Q: The target is an ASCH domain-containing protein from Planctomycetia.

Target sequence: MDVFRFAKIPMRANDPTRRYRIVRGEEDVTVGRLEIGGDVPDGDSVVLTVDCRAVLAETERESVLSTARRFLDELVAGWGHQVAEVPGAREWAPQPDGVHRMRIEYQVVCANL

Starting binder: MTEEEYEALADRFFEESKEEYKEEVRKRGGTVAYDPSKGYFEAENPIFDQLFDRLWERFLKRNQ

Backbone model:
């Protein structure tokens, strides 16, 4: 199974959305985008948006999503936070140009323990 | 700032900060793949996300 990594895109002014290119394995080929919306240090919620290019098979898209969730967990832990998924449909939505998009909402849970 | 200004600053940031970012990641036990033609840094885990942001913010202040 291919290893997916996330390459950070520099933050834009007045935009708390964190953006990353999704890169497949050692090929160094951009195969999608990851966005983590919301103010991760200070906000009540975050939105994970994963865009996968058509070159990725369904099983690869699921691997990207699993990797992105682990990435999110580790990211918010850096500020002492955890996330809980807000229930909703988990469906890959086709976009123009054949991109497949997954959008998942999370509530930020501040662990005081 | 305009999109073109942002892209130019980002390109300069990547070129000027690549060795410092690589070294700081390596000190913390990570690895960095960098391809100059692609203009990005990679890290194994998101704790380096904050490092990236600190370097980027410092760069912006020095180039305001």
């Amino acid at each position: 199974m291919d290893v997916f990594r996330f390459a950070k895109i520099p933050m834009r002014a007045n935009d708390p959305t964190r953006r990353y290119r999704i890169v497949r394995g050692e090929e160094d080929v951009t195969v999608g985008r990851l966005e983590i919306g919301g103010d991760v240090p200070d906000g009540d919620s975050v939105v994970l948006t994963v865009d996968c290019r058509a070159v990725l098979a369904e099983t690869e898209r699921e691997s990207v999503l699993s990797t992105a969730r682990r990435f999110l967990d580790e990211l918010v832990a850096g500020w002492g936070h955890q996330v809980a998924e807000v229930p909703g449909a988990r469906e890959w939505a086709p976009q123009p140009d054949g991109v497949h998009r997954m959008r998942i909402e999370y509530q930020v849970v501040c662990a005081n323990l | 700032m305009t999109e073109e200004e942002y892209e130019a600053l980002a390109d300069r940031f990547f070129e000027e900060s690549k060795e410092e970012y690589k070294e700081e990641v390596r000190k913390r036990g990570g690895t960095v793949a960098y391809d100059p033609s692609k203009g990005y840094f990679e890290a194994e885990n998101p704790i380096f996300d904050q490092l990236f942001d600190r370097l980027w913010e410092r760069f912006l202040k020095r180039n305001q």

A: All structures and binding effects discussed here are predicted, not measured.

Q: What do F14H and Y40D do to the binder?

A: Together they are predicted to be harmful. F14 rests against target P10, which histidine only grazes. D40 forms a salt bridge with target R21 but gives up the tyrosine's packing against A7 and R21. The new charge pair apparently cannot make up for the lost ring contacts.

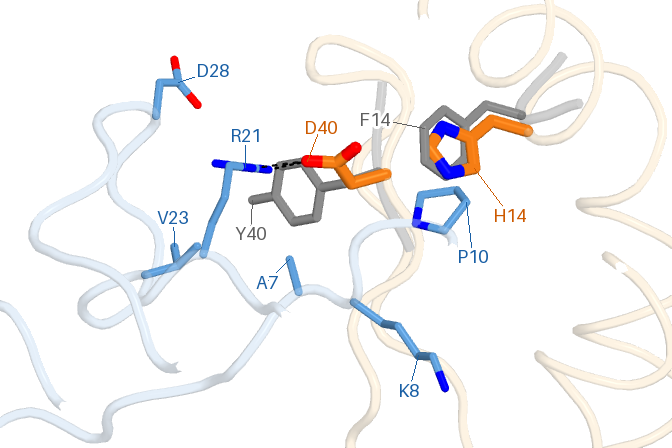
Binder changes Y40D and F14H, with old side chains gray, new ones orange, and target residues including A7, P10 and R21 blue. Throughout, dashed lines are the polar contacts of just the one model drawn; the text follows the consensus of the predictions, so the two can differ.

Q: How about E3R with F52M?

A: This mutant ranks lower than the starting design. E3R removes a salt bridge to target R12, and M52 keeps the phenylalanine's contact with target K8 but loses P10. Elsewhere, binder Y40 reaches target P10 and binder A43 gains a backbone hydrogen bond to target F6, evidently too little to compensate.

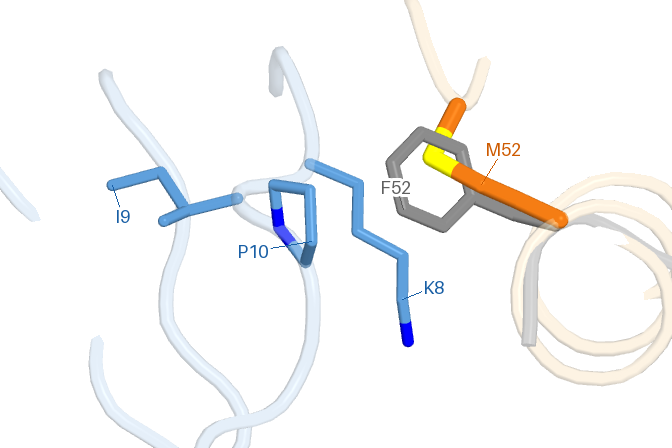
F52M beside target K8, I9 and P10.

Q: And F13M with D35E?

A: It ranks far lower. Originally, F13 brushes target P10 and D35 lies near the like-charged target D28. Glutamate keeps that charge, but the mutant cannot be placed reliably, so contacts do not explain the drop.

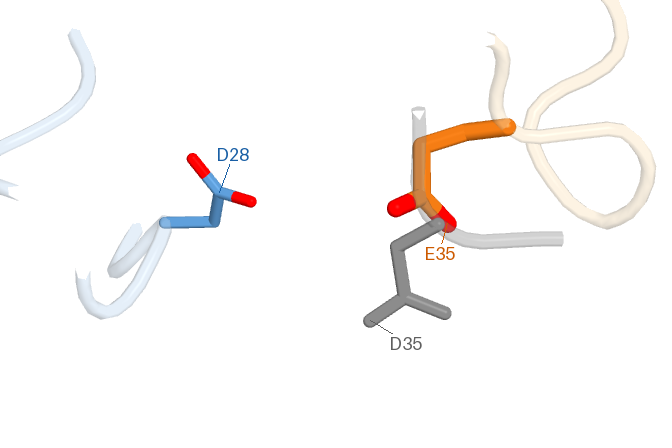
D35E beside target D28.

Q: What happens with D35S and F52Y?

A: The pair is predicted to be very harmful. S35 replaces the charge repulsion with a hydrogen bond to target D28, and Y52 lies against target K8 and P10 as phenylalanine does. Neither contact accounts for the loss, though burying the added hydroxyl at 52 could be costly.

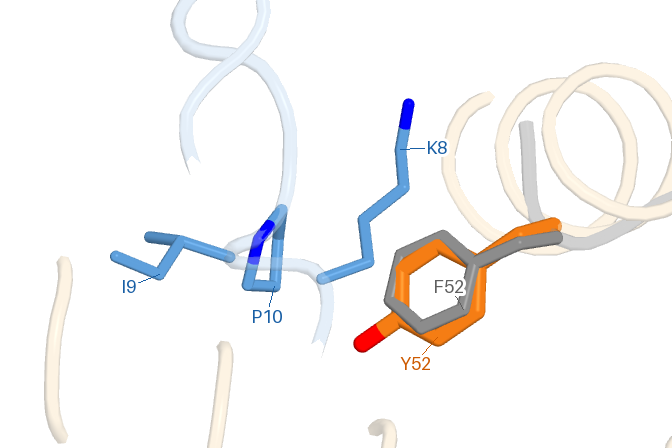
F52Y beside target K8, I9 and P10.

Q: What about E42D with F52P?

A: This also ranks far lower, with no dependable model of the complex. The changes put at risk E42's salt bridge to target R5 and F52's packing on target K8 and P10. Proline may also disrupt the binder's second helix.

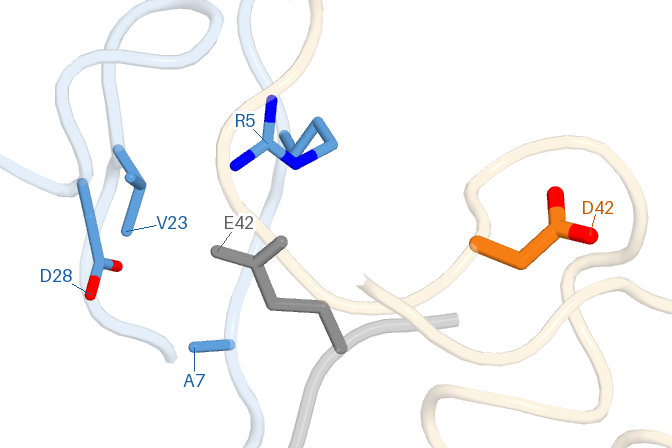
E42D laid onto the earlier design's pose, near target R5, A7, V23 and D28.

Q: How do R26E and D35S fare?

A: They are predicted to be helpful, and this mutant becomes the incumbent, the design that further changes build on. Position 26, in the first helix, has no lasting target contact before or after. On the first strand, S35 again trades repulsion for a hydrogen bond to target D28. That is the likelier source of the gain, although R26E could contribute, and it casts suspicion on F52Y in the earlier pairing.

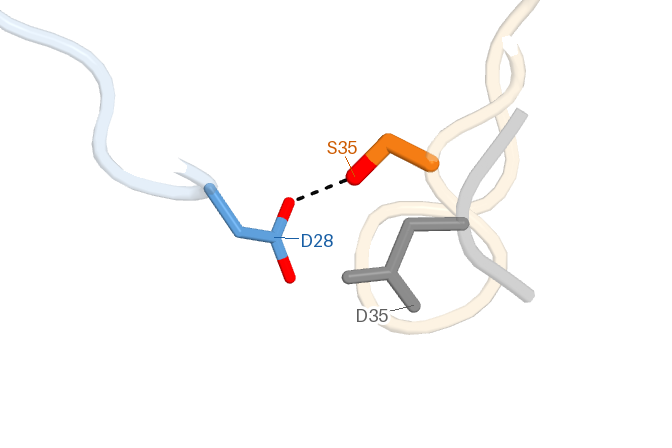
D35S beside target D28.

Q: What do K38E and N45S do?

A: They are predicted to be harmless, ranking about level with the incumbent, which stays. Position 38 exchanges packing on target D28 for a hydrogen bond to T30, while position 45 turns a glancing contact with target E74 into a hydrogen bond. Such loop bonds may gain little over bonds to water.

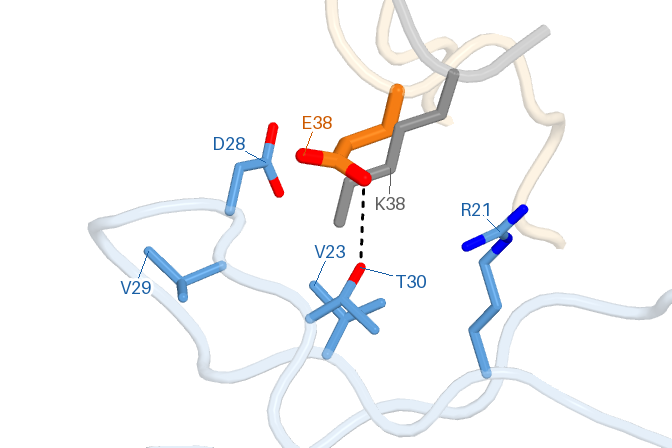
K38E near target R21, D28 and T30.

Q: And P46Y with W56Y?

A: The mutant ranks lower. P46, in the second helix, nestles against target F71, E74 and L75. Tyrosine there meets target L75 and G78 instead, and binder Q50 loses target W79. Y56 preserves the tryptophan's packing on target P10 and M11 and its hydrogen bond to the M11 backbone, so position 46 is the stronger suspect.

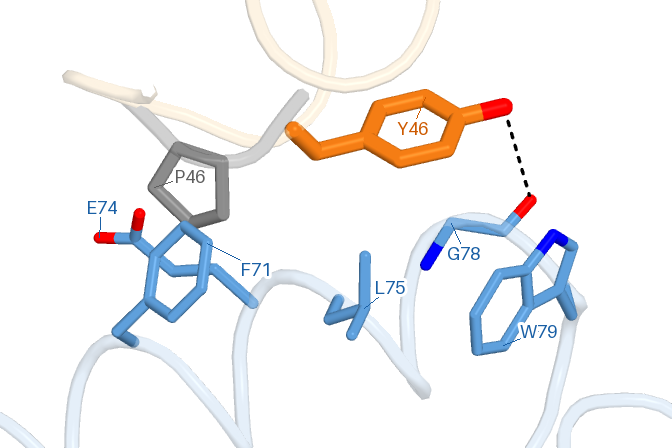
P46Y near target F71, E74, L75, G78 and W79.

Q: What comes of A33Y with E42Y?

A: This mutant ranks far higher and becomes the incumbent. A33 has no steady contact, whereas Y33 packs against target R5. Y42 trades the glutamate's salt bridge with R5 for packing on target R5 and A7. Binder D49 also gains packing on target Y20, while binder K38 leaves target D28. Aromatic rings can lie along an arginine's side chain, which may suit this target strand better than an exposed charge pair. Neither tyrosine can be credited alone.

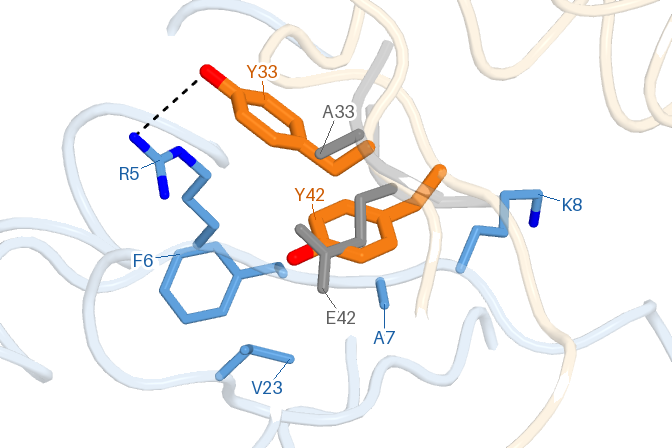
E42Y and A33Y near target R5, F6 and A7.

Q: How about Y6R with S35D?

A: These changes are predicted to be very harmful, and the binder's placement becomes uncertain. In the incumbent, Y6 packs against target P10 and R12 and hydrogen-bonds to the P10 backbone, while S35 bonds to target D28. The replacements would bring like charges near both R12 and D28, a plausible cause.

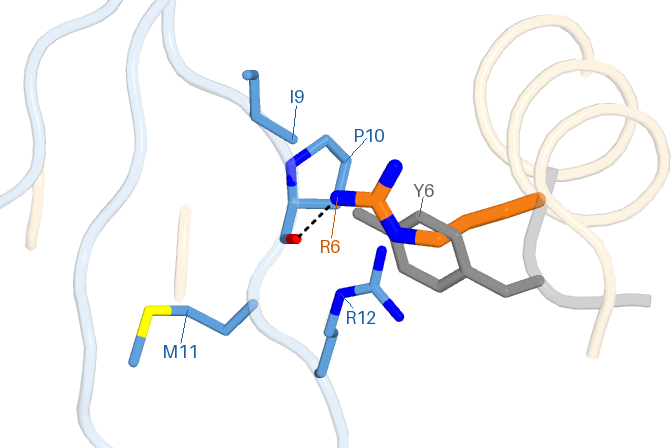
Y6R near target P10, M11 and R12.

Q: What about Y6F with S37K?

A: It ranks lower. F6 still packs against target P10 and R12 but lacks the hydroxyl that bonds to the backbone. In the binder's loop, S37 hydrogen-bonds to target D28 through both backbone and side chain, whereas K37 merely leans on it. Either loss could matter.

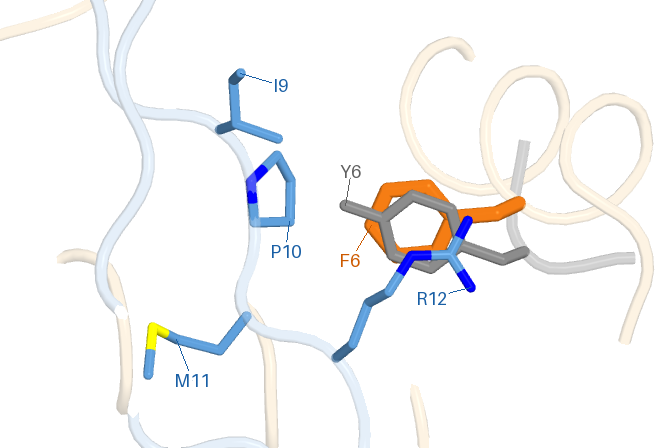
Y6F near target P10, M11 and R12.

Q: And S37K with P36E?

A: This pair is predicted to be harmless, and the incumbent stays. E36 only skims target D28, where proline packs, and K37 has no stable contact. Those loop contacts therefore seem dispensable, at least in this combination.

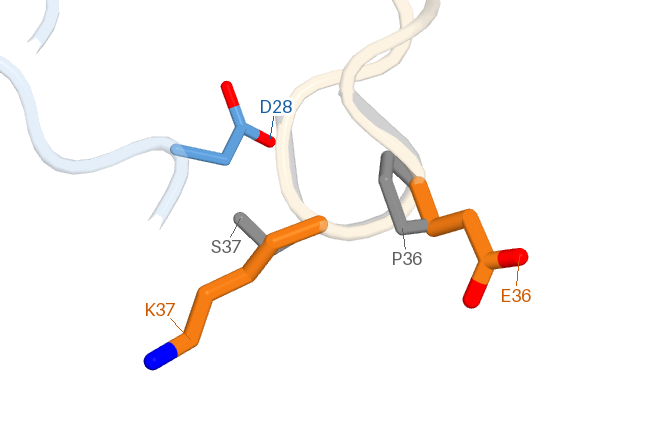
S37K and P36E beside target D28.

Q: What if Y6F comes with K38E?

A: The mutant ranks about the same and is not carried forward. F6 again loses the hydrogen bond but packs against target P10, M11 and R12. Position 38, free of contacts in the incumbent, now grazes target R21. Binder Y40 gains a hydrogen bond to target T30, while binder D49 loses its salt bridge to target K8 and binder Q50 loses target W79. Y6F and S37K are thus each tolerated in other company, so their earlier cost may come from combining them.

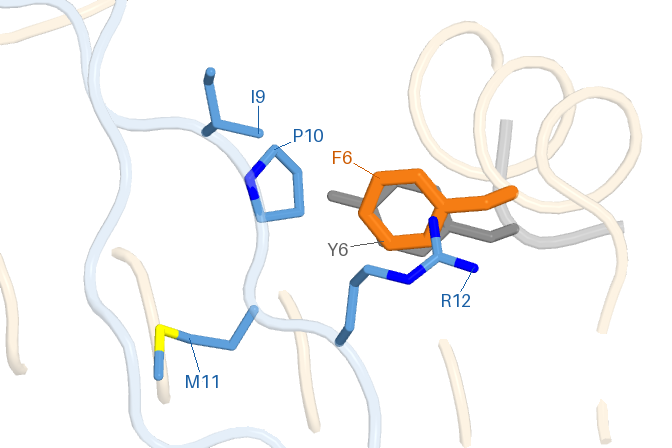
Y6F alongside target I9, P10, M11 and R12.

Q: How do F14I and Y40M fare?

A: They are predicted to be very harmful. I14 loses the phenylalanine's contact with target P10, although binder F13 now packs there. M40 retains the tyrosine's contacts with target A7 and R21. This suggests that the shorter, branched isoleucine is the main problem, without clearing methionine.

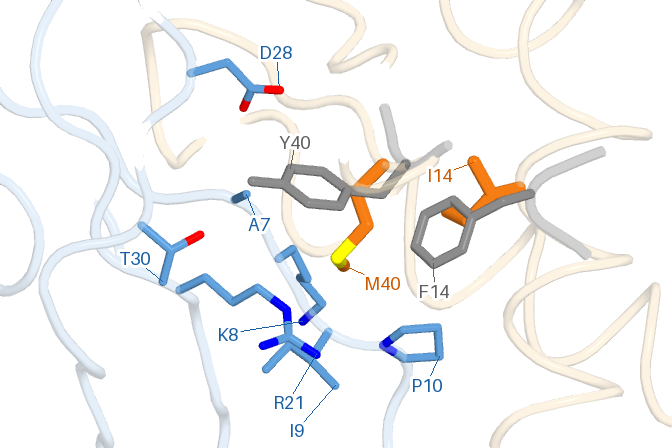
Y40M and F14I near target A7, P10 and R21.

Q: What happens with Y33F and P46E?

A: The mutant ranks far lower. F33 keeps the packing on target R5. E46 holds on to target L75 but loses F71 and E74, and binder Q50 parts from target W79. Both replacements of P46 thus disturb the same patch, and glutamate may additionally be repelled by target E74.

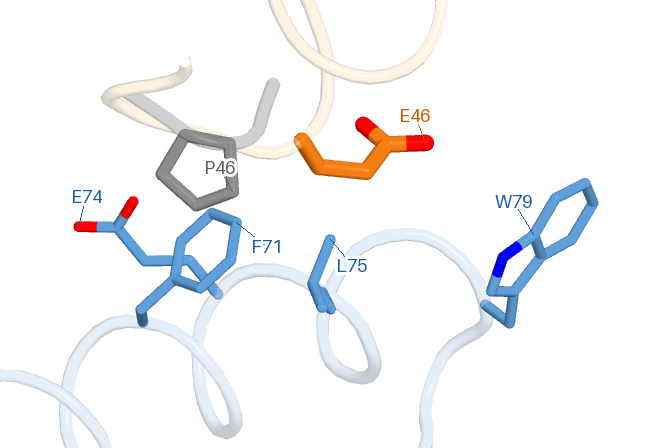
P46E near target F71, E74, L75 and W79.

Q: And E3P with F14I?

A: This too ranks far lower. P3 cannot form the glutamate's salt bridge to target R12, and I14 again loses target P10 as binder F13 takes up contact. The repeated drop with F14I points to a need for the ring, though the change never appears alone.

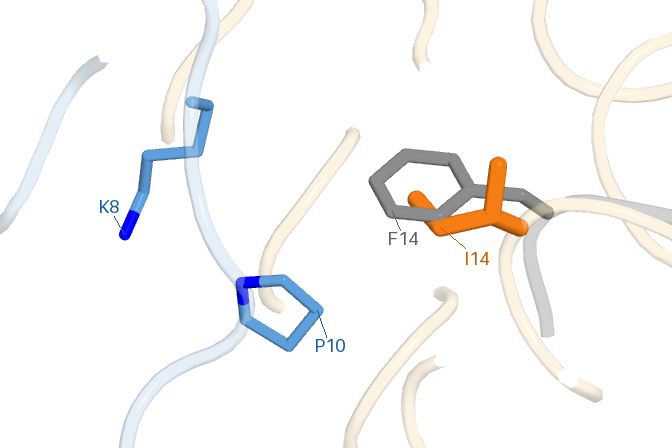
F14I beside target K8 and P10.

Q: What do N45Y and F52M do?

A: They are predicted to be harmful. N45 only brushes target E74, and tyrosine does little more, skimming F71 and E74. M52 once again keeps target K8 but loses P10, suggesting that a flexible chain cannot cover both as the ring does.

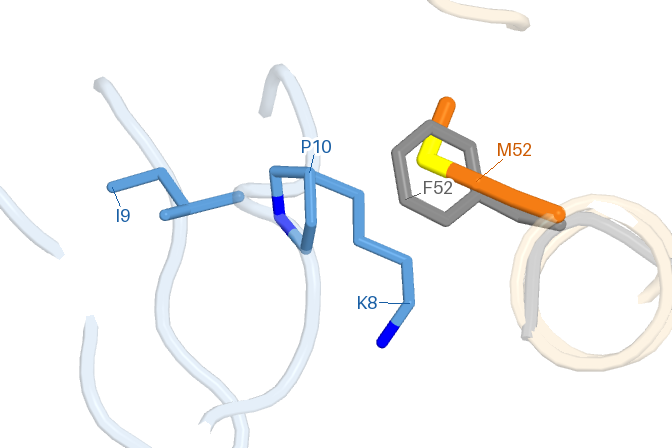
F52M alongside target K8, I9 and P10.

Q: Which design ranks highest overall?

A: The incumbent carrying R26E, A33Y, D35S and E42Y. It ranks far higher than the start, and its interface is predicted with confidence.

Final binder: MTEEEYEALADRFFEESKEEYKEEVEKRGGTVYYSPSKGYFYAENPIFDQLFDRLWERFLKRNQ

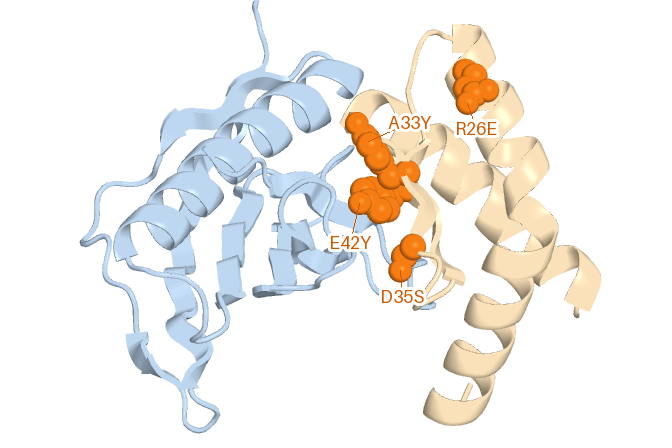
The whole final complex, with the target pale blue, the binder pale orange, and the side chains changed by R26E, A33Y, D35S and E42Y as orange spheres.

Q: What does this target want from a binder?

A: The predictions favor aromatic rings around target P10: binder F14, F52, W56 and Y6, where phenylalanine is sometimes tolerated. They also favor tyrosines at binder positions 33, 40 and 42 across target R5, A7 and R21, a compact proline at 46 against the target helix, and a small, neutral hydrogen-bonding residue at 35 facing target D28. Because the changes come in pairs, these individual preferences are inferences.

Acidic binder residues complete the modelled interface, with E3 pairing with target R12, and D49 and D53 with target K8 and R18. Binder Q50 rests on target W79, though positions 49, 50 and 53 are never varied.

The predictions argue against non-aromatic replacements around target P10, histidine at binder 14, tyrosine or proline at 52, bulky or acidic residues at 46, and like charges facing target R12 or D28. Extra hydrogen bonds from the binder's loops show little predicted benefit.